# Editing a nanobody against 7,8-dihydroneopterin aldolase

The target, 7,8-dihydroneopterin aldolase from Rhodospirillales: MSTRNAPVIKPLHHTELSPAIRHVFVRDLVVSARVGVYDHERANPQRVRINLDLSVREATGPLDDCLDNVLCYEQIIVKVRSIAHDGHVNLVETMAERIAAICLQDRRVASVRVRVEKLDVFADAASVGVEIERTSIFS

The starting nanobody, numbered sequentially rather than by an antibody scheme: QLQLVESGGGLVQAGGSMRLSCAASGFSSDDMMGWHRQAPGKQRELVAKIYGSRGYPDDSVKGRFTISRDNTKNTVYLQMNSLKVEDTAVYYCAAEGLGRDRLRAYWGQGTQVTVSS

Computed backbone of the complex, before any changes:
């Protein structure tokens, strides 16, 4: 059983973009969110696991070193939590798209891979969800 | 209604200047916007982008092209100076924003810029 799709996508993004590209990630961020179309999903939050892989262009200025990248991590996580707590979302696909859009708003982010998993849907499956990859037309 | 309408293209002598305009109805400063171009036989390429009030020209045109925005007119501008024959292309206004529930790319119809020697 394959539980890791990251290696197949990660090397392709890293090697194809440029020598000035950094891979930045968030692993296994678990949030409580109301996701799904059924009444019980609307009424009750469930555990959602989020994984992000960002291809980030290194800054062209003298201060590309750490502050901007560190703020990028923290700001992204804050915004992802906001999306998860912002009322109800019918589809994990919608949540994934919103997260991808937030990541791509940063001018340094060339592409992002977002995985969103519902953890509490089936007793005999560890998760179900979607994974998307989006590249900015301005990258 | 979301719309991107380019204007300002035409014929210009090498070394000259030209300003392209993009009327961007329904977009805001929270949307990434910019310009791409496509020369005959080549792939479409980024020229410049703007987010908020800050423009970021591509390295290939840095120092010659400037992107700016007038929020009162909902218009994005590309000022092109020191034009070269290799700048000849169709220039497309583009935007990237969260539509109803997904990130979408929007493109104008393009405007021809021809730089003669």
């Amino acid at each position: 059983m394959s539980t890791r799709n990251a290696p197949v996508i990660k090397p392709l993004h890293h090697t194809e973009l440029s020598p000035a590209i950094r891979h930045v990630f968030v692993r296994d961020l678990v949030v409580s969110a109301r996701v799904g179309v059924y009444d019980h999903e609307r009424a009750n939050p469930q555990r959602v696991r989020i994984n992000l892989d960002l291809s980030v262009r290194e800054a062209t200025g003298p201060l590309d070193d750490c502050l901007d990248n560190v703020l990028c991590y923290e700001q992204i996580i804050v915004k992802v939590r906001s999306i998860a707590h912002d009322g109800h979302v019918n589809l994990v696909e919608t949540m994934a798209e919103r997260i991808a859009a937030i990541c791509l708003q940063d001018r340094r982010v060339a592409s992002v891979r977002v995985r969103v998993e519902k953890l509490d849907v089936f007793a005999d499956a560890a998760s179900v969800g979607v994974e998307i990859e989006r590249t900015s037309i301005f990258s | 209604q979301l719309q991107l309408v380019e204007s300002g293209g035409g014929l210009v002598q090498a070394g000259g200047s030209m300003r392209l305009s993009c009327a961007a109805s329904g977009f805001s400063s929270d949307d990434m916007m910019g310009w791409h171009r496509q020369a005959p036989g080549k792939q479409r390429e980024l020229v410049a982008k703007i987010y908020g009030s800050r423009g970021y020209p591509d390295d290939s045109v840095k120092g010659r092209f400037t992107i700016s925005r007038d929020n009162t007119k909902n218009t994005v501008y590309l000022q092109m100076n020191s034009l070269k024959v290799e700048d000849t292309a169709v220039y497309y206004c583009a935007a990237e924003g969260l539509g109803r529930d997904r990130l979408r790319a929007y493109w104008g119809q393009g405007t021809q810029v021809t730089v003669s020697s």

All structures and outcomes here were predicted by computation, and none was measured in an experiment.

## Gly34Leu

Gly34, in the binder's CDR1, only grazed target Phe138. The Gly34Leu variant was predicted to be a far weaker binder than the starting design, which remained the baseline. It could not be placed on the target with confidence, so its contacts were unknown. Leucine may have filled space needed for the target's aromatic ring.

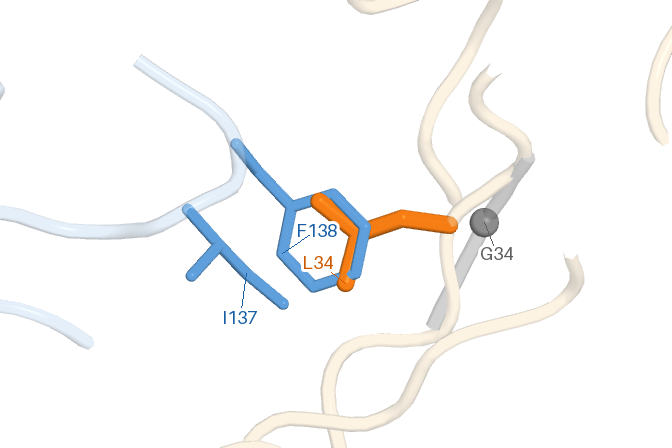
Gly34Leu laid onto the starting pose, with the old residue gray, the new side chain orange, and target Ile137 and Phe138 blue. Dashes in these pictures mark polar contacts in a single prediction; the discussion ignores those that don't recur across predictions.

## Asp101Leu

Asp101, in CDR3, lay at the fringe of the target's helical residues Thr94 and Glu97. After Asp101Leu, the predicted affinity was lower, and the edit was dropped. Leucine made the same marginal contacts, while binder Leu103 lost its packing against target Ala101. This polar surface probably offered little to a hydrophobic side chain.

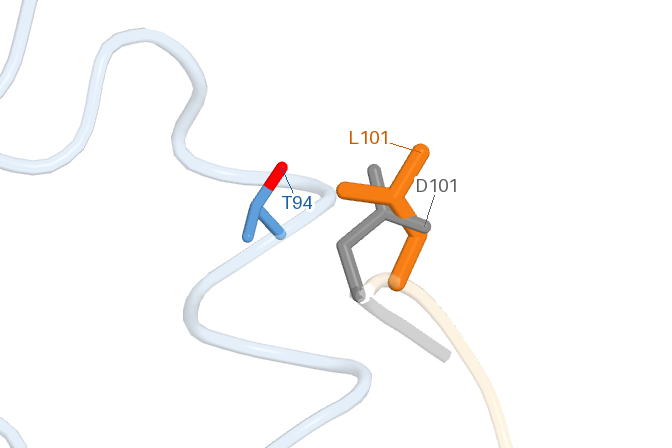
Asp101Leu beside target Thr94.

## Glu96Gln

Glu96, in CDR3, rested against the target's loop residues Ser136, Ile137 and Phe138, hydrogen bonding to Ser136 and the Ile137 backbone. In the Glu96Gln variant, the modelled interaction was strengthened, making this the new baseline.

Gln96 bonded to the backbones of target Thr135 and Ile137. Binder Leu98 gained contact with target Leu104 and Gln105, and binder Lys49 with target Arg107, although other contacts with target Arg107 and Glu97 were lost. An amide can both donate and accept hydrogen bonds, which probably suited this backbone better than a partly buried carboxylate did.

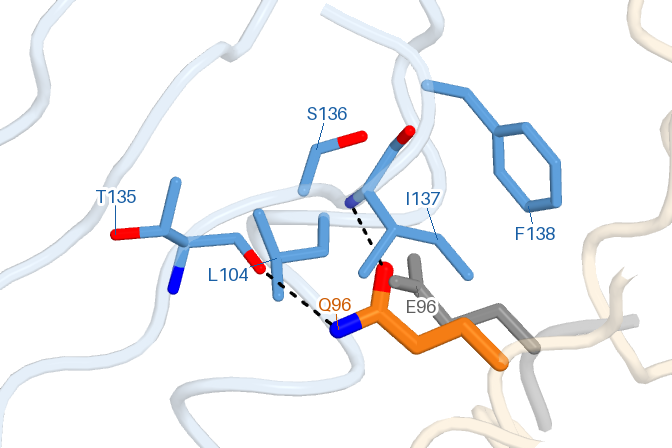
Glu96Gln with target Leu104 and Thr135 through Phe138.

## Leu103Phe

Leu103, in CDR3, sat against target Ala100, Ala101 and Arg134. The Leu103Phe variant was expected to associate less readily than the baseline and was set aside. The ring reached target Leu104 and kept Arg134 but left both alanines, and binder Lys49 stopped packing against target Arg107. In this design, the larger residue may have fitted the helix less snugly.

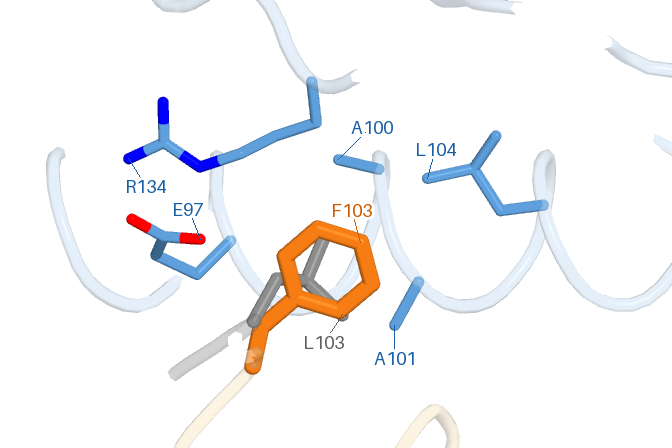
Leu103Phe among target Glu97, Ala100, Ala101, Leu104 and Arg134.

## Lys49Arg

Lys49, in CDR2, leaned on target Arg107 and Phe138 and hydrogen bonded to the backbone of each. Lys49Arg left the nanobody a weaker predicted binder, so lysine stayed. Arginine held on to target Phe138 but lost the bond to Arg107 and placed its charge near that residue's own. Since lysine is also positive, the likely problem was the size and placement of the charged group.

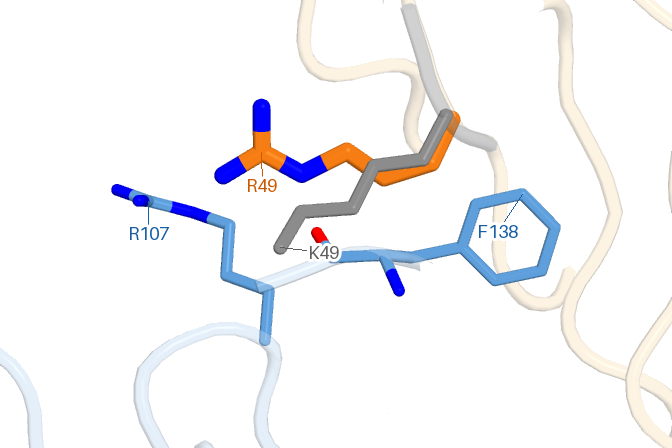
Lys49Arg near target Arg107 and Phe138.

## Gln96Leu + Leu103Met

In CDR3, Gln96 bonded to the backbones of target Thr135 and Ile137, while Leu103 touched target Ala100, Ala101 and Arg134. The Gln96Leu + Leu103Met variant was computed to be a weaker binder than the baseline and was not kept.

Leu96 touched target Phe138 but made neither hydrogen bond, and Met103 lay against target Ala101, Leu104 and Gln105. Losing the amide was a plausible cause, although the effects of the two edits could not be separated.

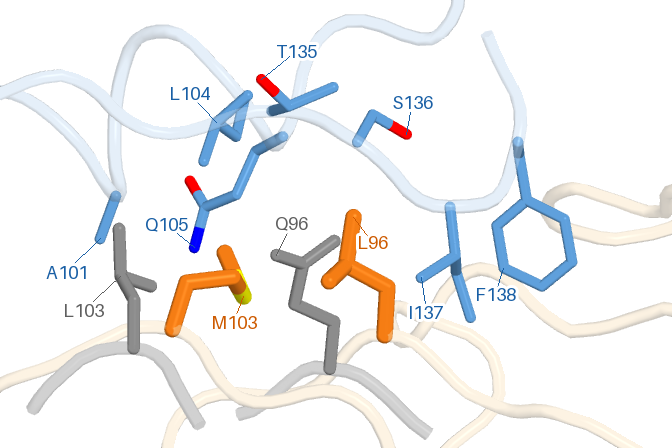
Gln96Leu + Leu103Met with target Ala101, Leu104, Gln105 and Thr135 through Phe138.

## Met33Val + Tyr56Phe

Met33, in CDR1, had only a glancing contact with target Phe138, and Tyr56, in CDR2, rested on target Arg107. After Met33Val + Tyr56Phe, the predicted affinity was higher, and both edits entered the baseline.

The new residues touched what the old ones had, but other contacts shifted. Binder Met32 met target Arg107, binder Gln96 met target Ser136, and binder Leu98 moved from target Leu104 and Gln105 to Glu97. The benefit may have come indirectly from how the loops settled, and this comparison alone credited neither edit.

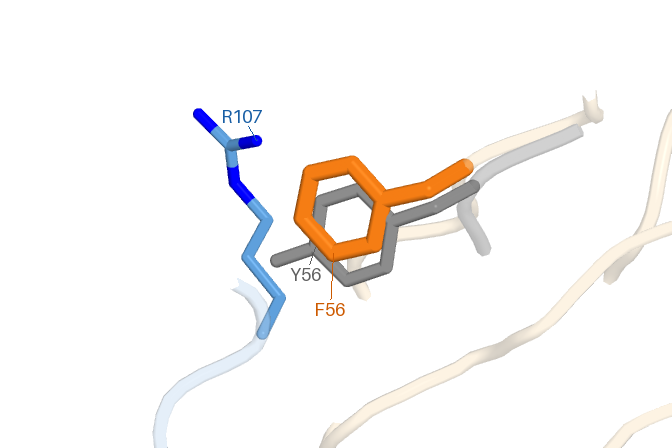
Tyr56Phe beside target Arg107.

## Gln96Glu

Binder Gln96 now packed against target Ser136 and Ile137 while bonding to the Thr135 and Ile137 backbones. In the Gln96Glu variant, the computed interaction was greatly weakened, and glutamine was retained.

Glutamate bonded to target Ser136 in place of Thr135, and binder Leu98 came away from target Glu97 and Arg98. Glutamine had now been favored in two backgrounds, supporting the idea that this site preferred a neutral hydrogen bond donor.

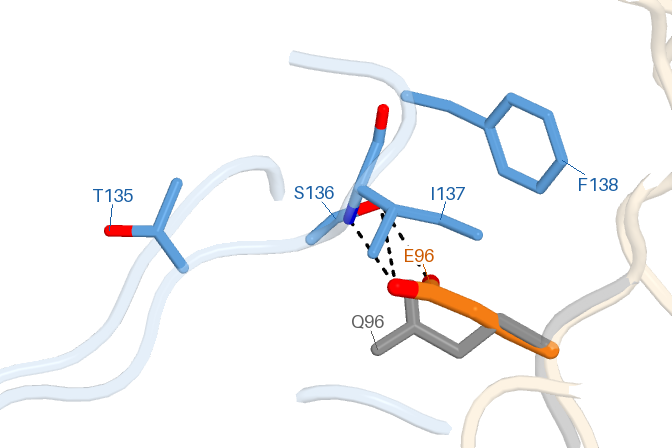
Gln96Glu near target Thr135 through Phe138, with the earlier binder laid onto the new pose.

## Val33Met

Binder Val33 scarcely reached target Phe138. The Val33Met variant was predicted to associate less readily than the baseline, so valine stayed. Methionine was just as peripheral, but the contacts that binder Met32, Gln96 and Leu98 had gained with Met33Val + Tyr56Phe disappeared. Because binder Phe56 was unchanged, this isolated a contribution from valine, perhaps through positioning other residues.

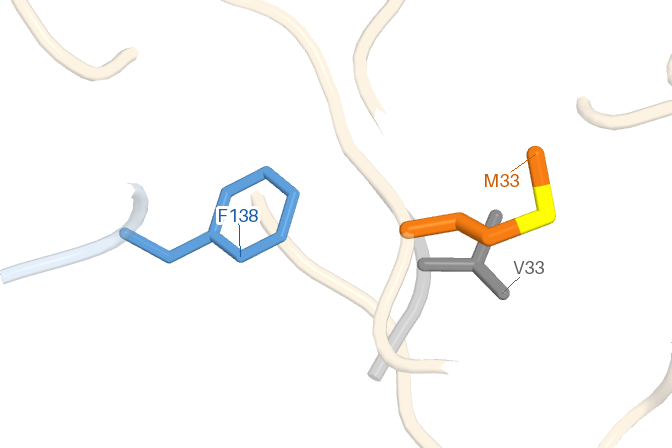
Val33Met near target Phe138.

## Gly99His

Gly99, in CDR3, had no persistent contact with the target. Gly99His made the nanobody a stronger predicted binder and was carried forward. Histidine found no lasting partner either, and the only gain was packing between binder Lys49 and target Arg107. The contacts did not readily explain the result, though replacing a flexible glycine may have steadied the loop.

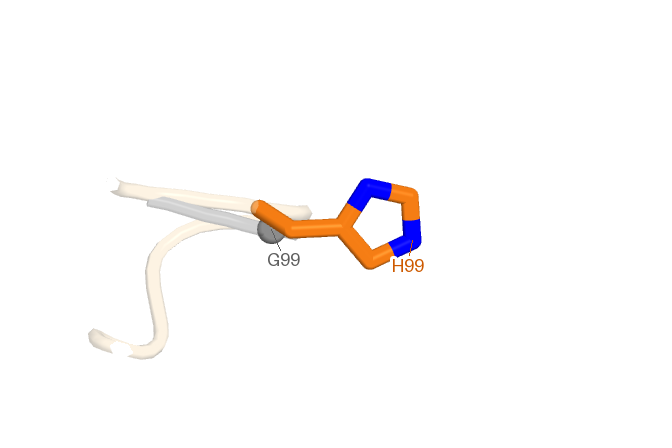
Gly99His, with no target residue near enough to be drawn.

## Met32His

Met32, in CDR1, lay against target Gln105 and Phe138. The Met32His variant was modelled as a much weaker binder than the baseline and was discarded.

Histidine kept both contacts and added a hydrogen bond to the target's Gln105 backbone. However, the backbone of binder Asp30 lost its bond to Gln105, and binder Lys49 let go of target Arg107. The rigid polar ring apparently disturbed more than its new bond repaid.

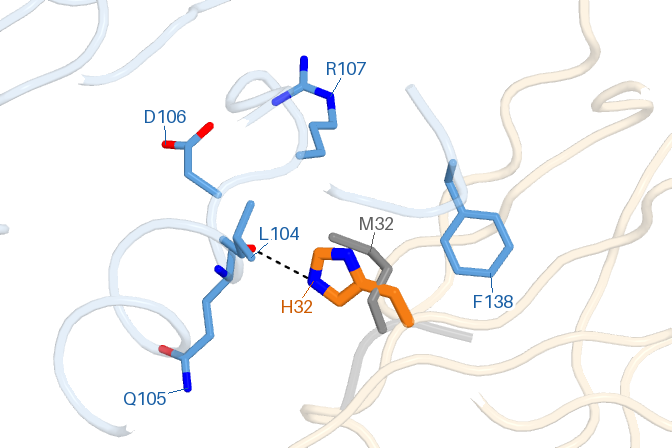
Met32His with target Leu104 through Arg107 and Phe138.

## Asp101Glu + Leu103Phe

Binder Asp101 by now touched target Thr94 and formed a salt bridge with Arg98. Binder Leu103 touched target Ala101 and Arg134, and its backbone bonded to Glu97. After Asp101Glu + Leu103Phe, the predicted affinity was about the same, and the baseline stood.

All those contacts survived, and the ring also reached target Leu104, while binder Gln96 traded its bond with target Thr135 for one with Ser136. Keeping the negative charge probably let glutamate stand in for aspartate.

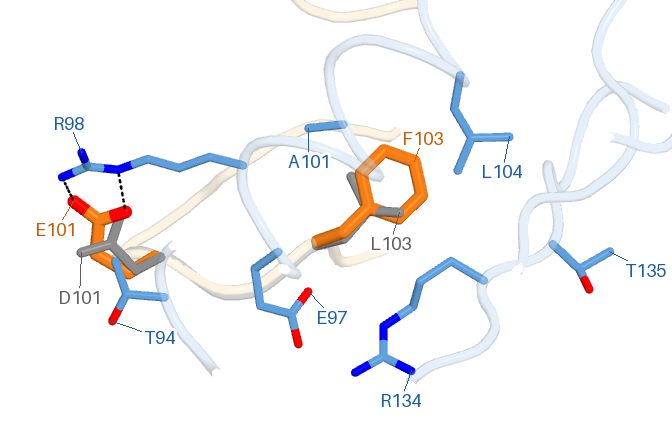
Asp101Glu + Leu103Phe among target Thr94, Glu97, Arg98, Ala101, Leu104 and Arg134.

## Phe56Asp

Phe56, in CDR2, rested on target Arg107. In the Phe56Asp variant, the modelled interaction was roughly preserved, and the edit was not adopted. Aspartate stayed against the arginine and formed a salt bridge with it. The cost of stripping water from the charges, together with the loss of the ring, may have cancelled that attraction.

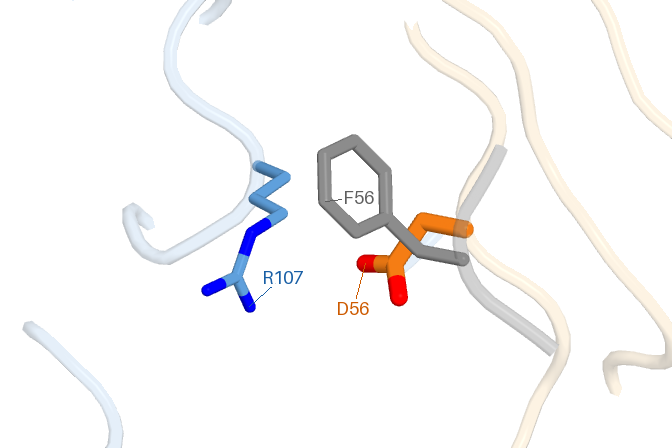
Phe56Asp beside target Arg107.

## Tyr51Leu

Tyr51, in CDR2, both packed against and hydrogen bonded to target Gln105. The Tyr51Leu variant was expected to associate about as readily as the baseline, which was retained. Leucine kept the packing without the bond, and binder Leu103 gained contact with target Leu104. The hydrogen bond seemed either to be worth little or to be easily offset.

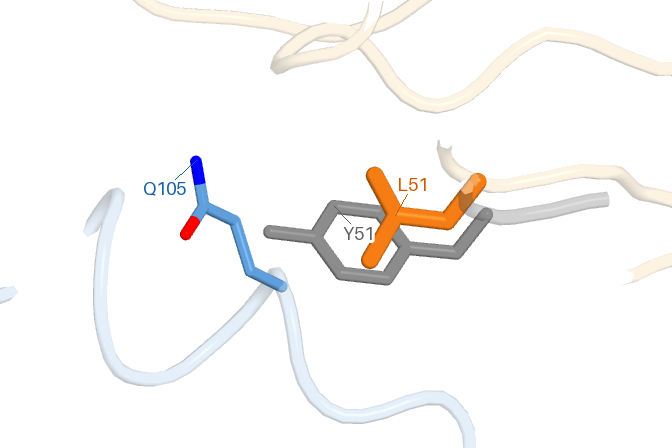
Tyr51Leu beside target Gln105.

## Arg102Phe

Arg102, in CDR3, formed a salt bridge with Glu97 on the target's helix. Arg102Phe left the nanobody a far weaker predicted binder, so arginine stayed.

Phenylalanine hardly engaged the glutamate, and binder Leu98 shifted from it toward target Leu104 and Gln105. Binder Asp30 also lost its bond to target Gln105. The charge pair probably helped anchor CDR3, a role that a neutral ring could not fill.

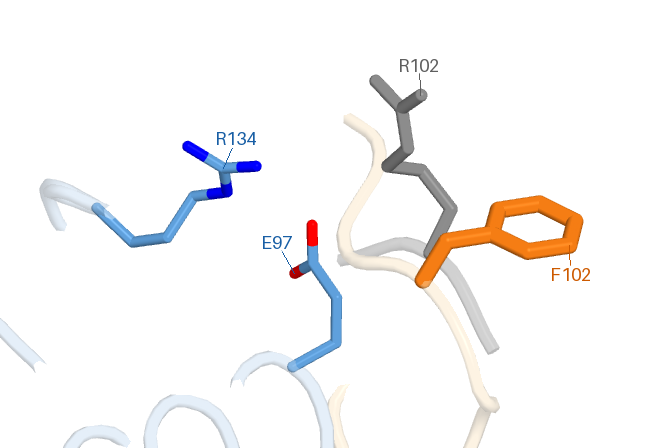
Arg102Phe near target Glu97 and Arg134.

## Met32Val

Binder Met32 still touched target Gln105 and Phe138. The Met32Val variant was essentially no different from the baseline in predicted binding, and methionine was kept. Valine touched only Phe138 but, unlike histidine, left the surrounding hydrogen bonds intact. A modest nonpolar side chain appeared to be enough here.

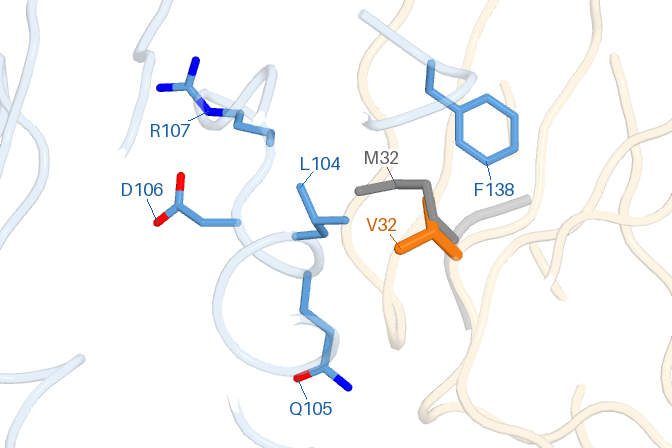
Met32Val with target Leu104 through Arg107 and Phe138.

## Leu103Phe with Val33, Phe56 and His99 present

Binder Leu103 lay against target Ala101 and Arg134, with its backbone bonded to target Glu97. After Leu103Phe, the computed affinity was about the same, and leucine stayed.

The ring added contact with target Leu104, while binder Gln96 switched from target Thr135 to Ser136 and binder Lys49 lost packing against target Arg107. Phenylalanine kept the contact with target Ala101 this time, which may explain why an edit that had been unfavorable earlier was tolerated.

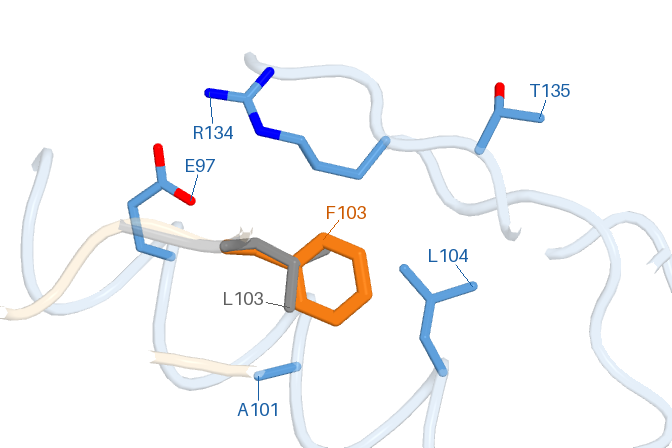
Leu103Phe among target Glu97, Ala101, Leu104, Arg134 and Thr135.

## Met33Val + Tyr56Phe + Glu96Gln + Gly99His

The best design overall carried these four edits. Its interface was modelled with confidence, and it was predicted to bind far more strongly than the starting nanobody.

Its sequence: QLQLVESGGGLVQAGGSMRLSCAASGFSSDDMVGWHRQAPGKQRELVAKIYGSRGFPDDSVKGRFTISRDNTKNTVYLQMNSLKVEDTAVYYCAAQGLHRDRLRAYWGQGTQVTVSS

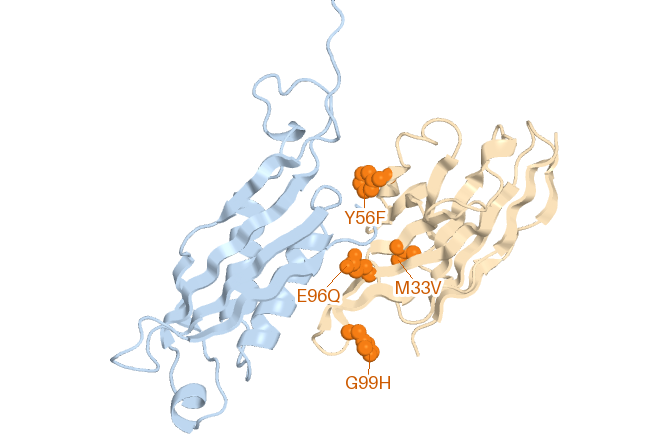
The whole final complex, with the target pale blue, the binder pale orange and the side chains that differ from the start as orange spheres.

## What this target wanted from a binder

The predictions favored a close grip on the target's C-terminal segment. Binder His36, Leu46 and Ala94 surrounded target Phe138, and binder Ala105 and Trp107 met target Ile137, although none of these was varied. For bonding to the target's backbone, glutamine was preferred over glutamate at binder position 96, and lysine over arginine at 49.

Along the target's helix, the predictions favored complementary charges: arginine at binder position 102 for target Glu97, and an acidic residue at 101 for target Arg98. Binder Leu98 and Leu103 supplied the nonpolar packing, and enlarging the latter brought no gain. Binder Val33 and His99 helped despite little or no direct contact, while positions 51 and 56 tolerated quite different chemistry.

The predictions argued most strongly against leucine in place of binder Gly34, histidine in place of a nonpolar residue at 32, glutamate at 96 and phenylalanine at 102. They did not reliably reward an added hydrogen bond or salt bridge, whose value seemed to depend on what was given up to make it.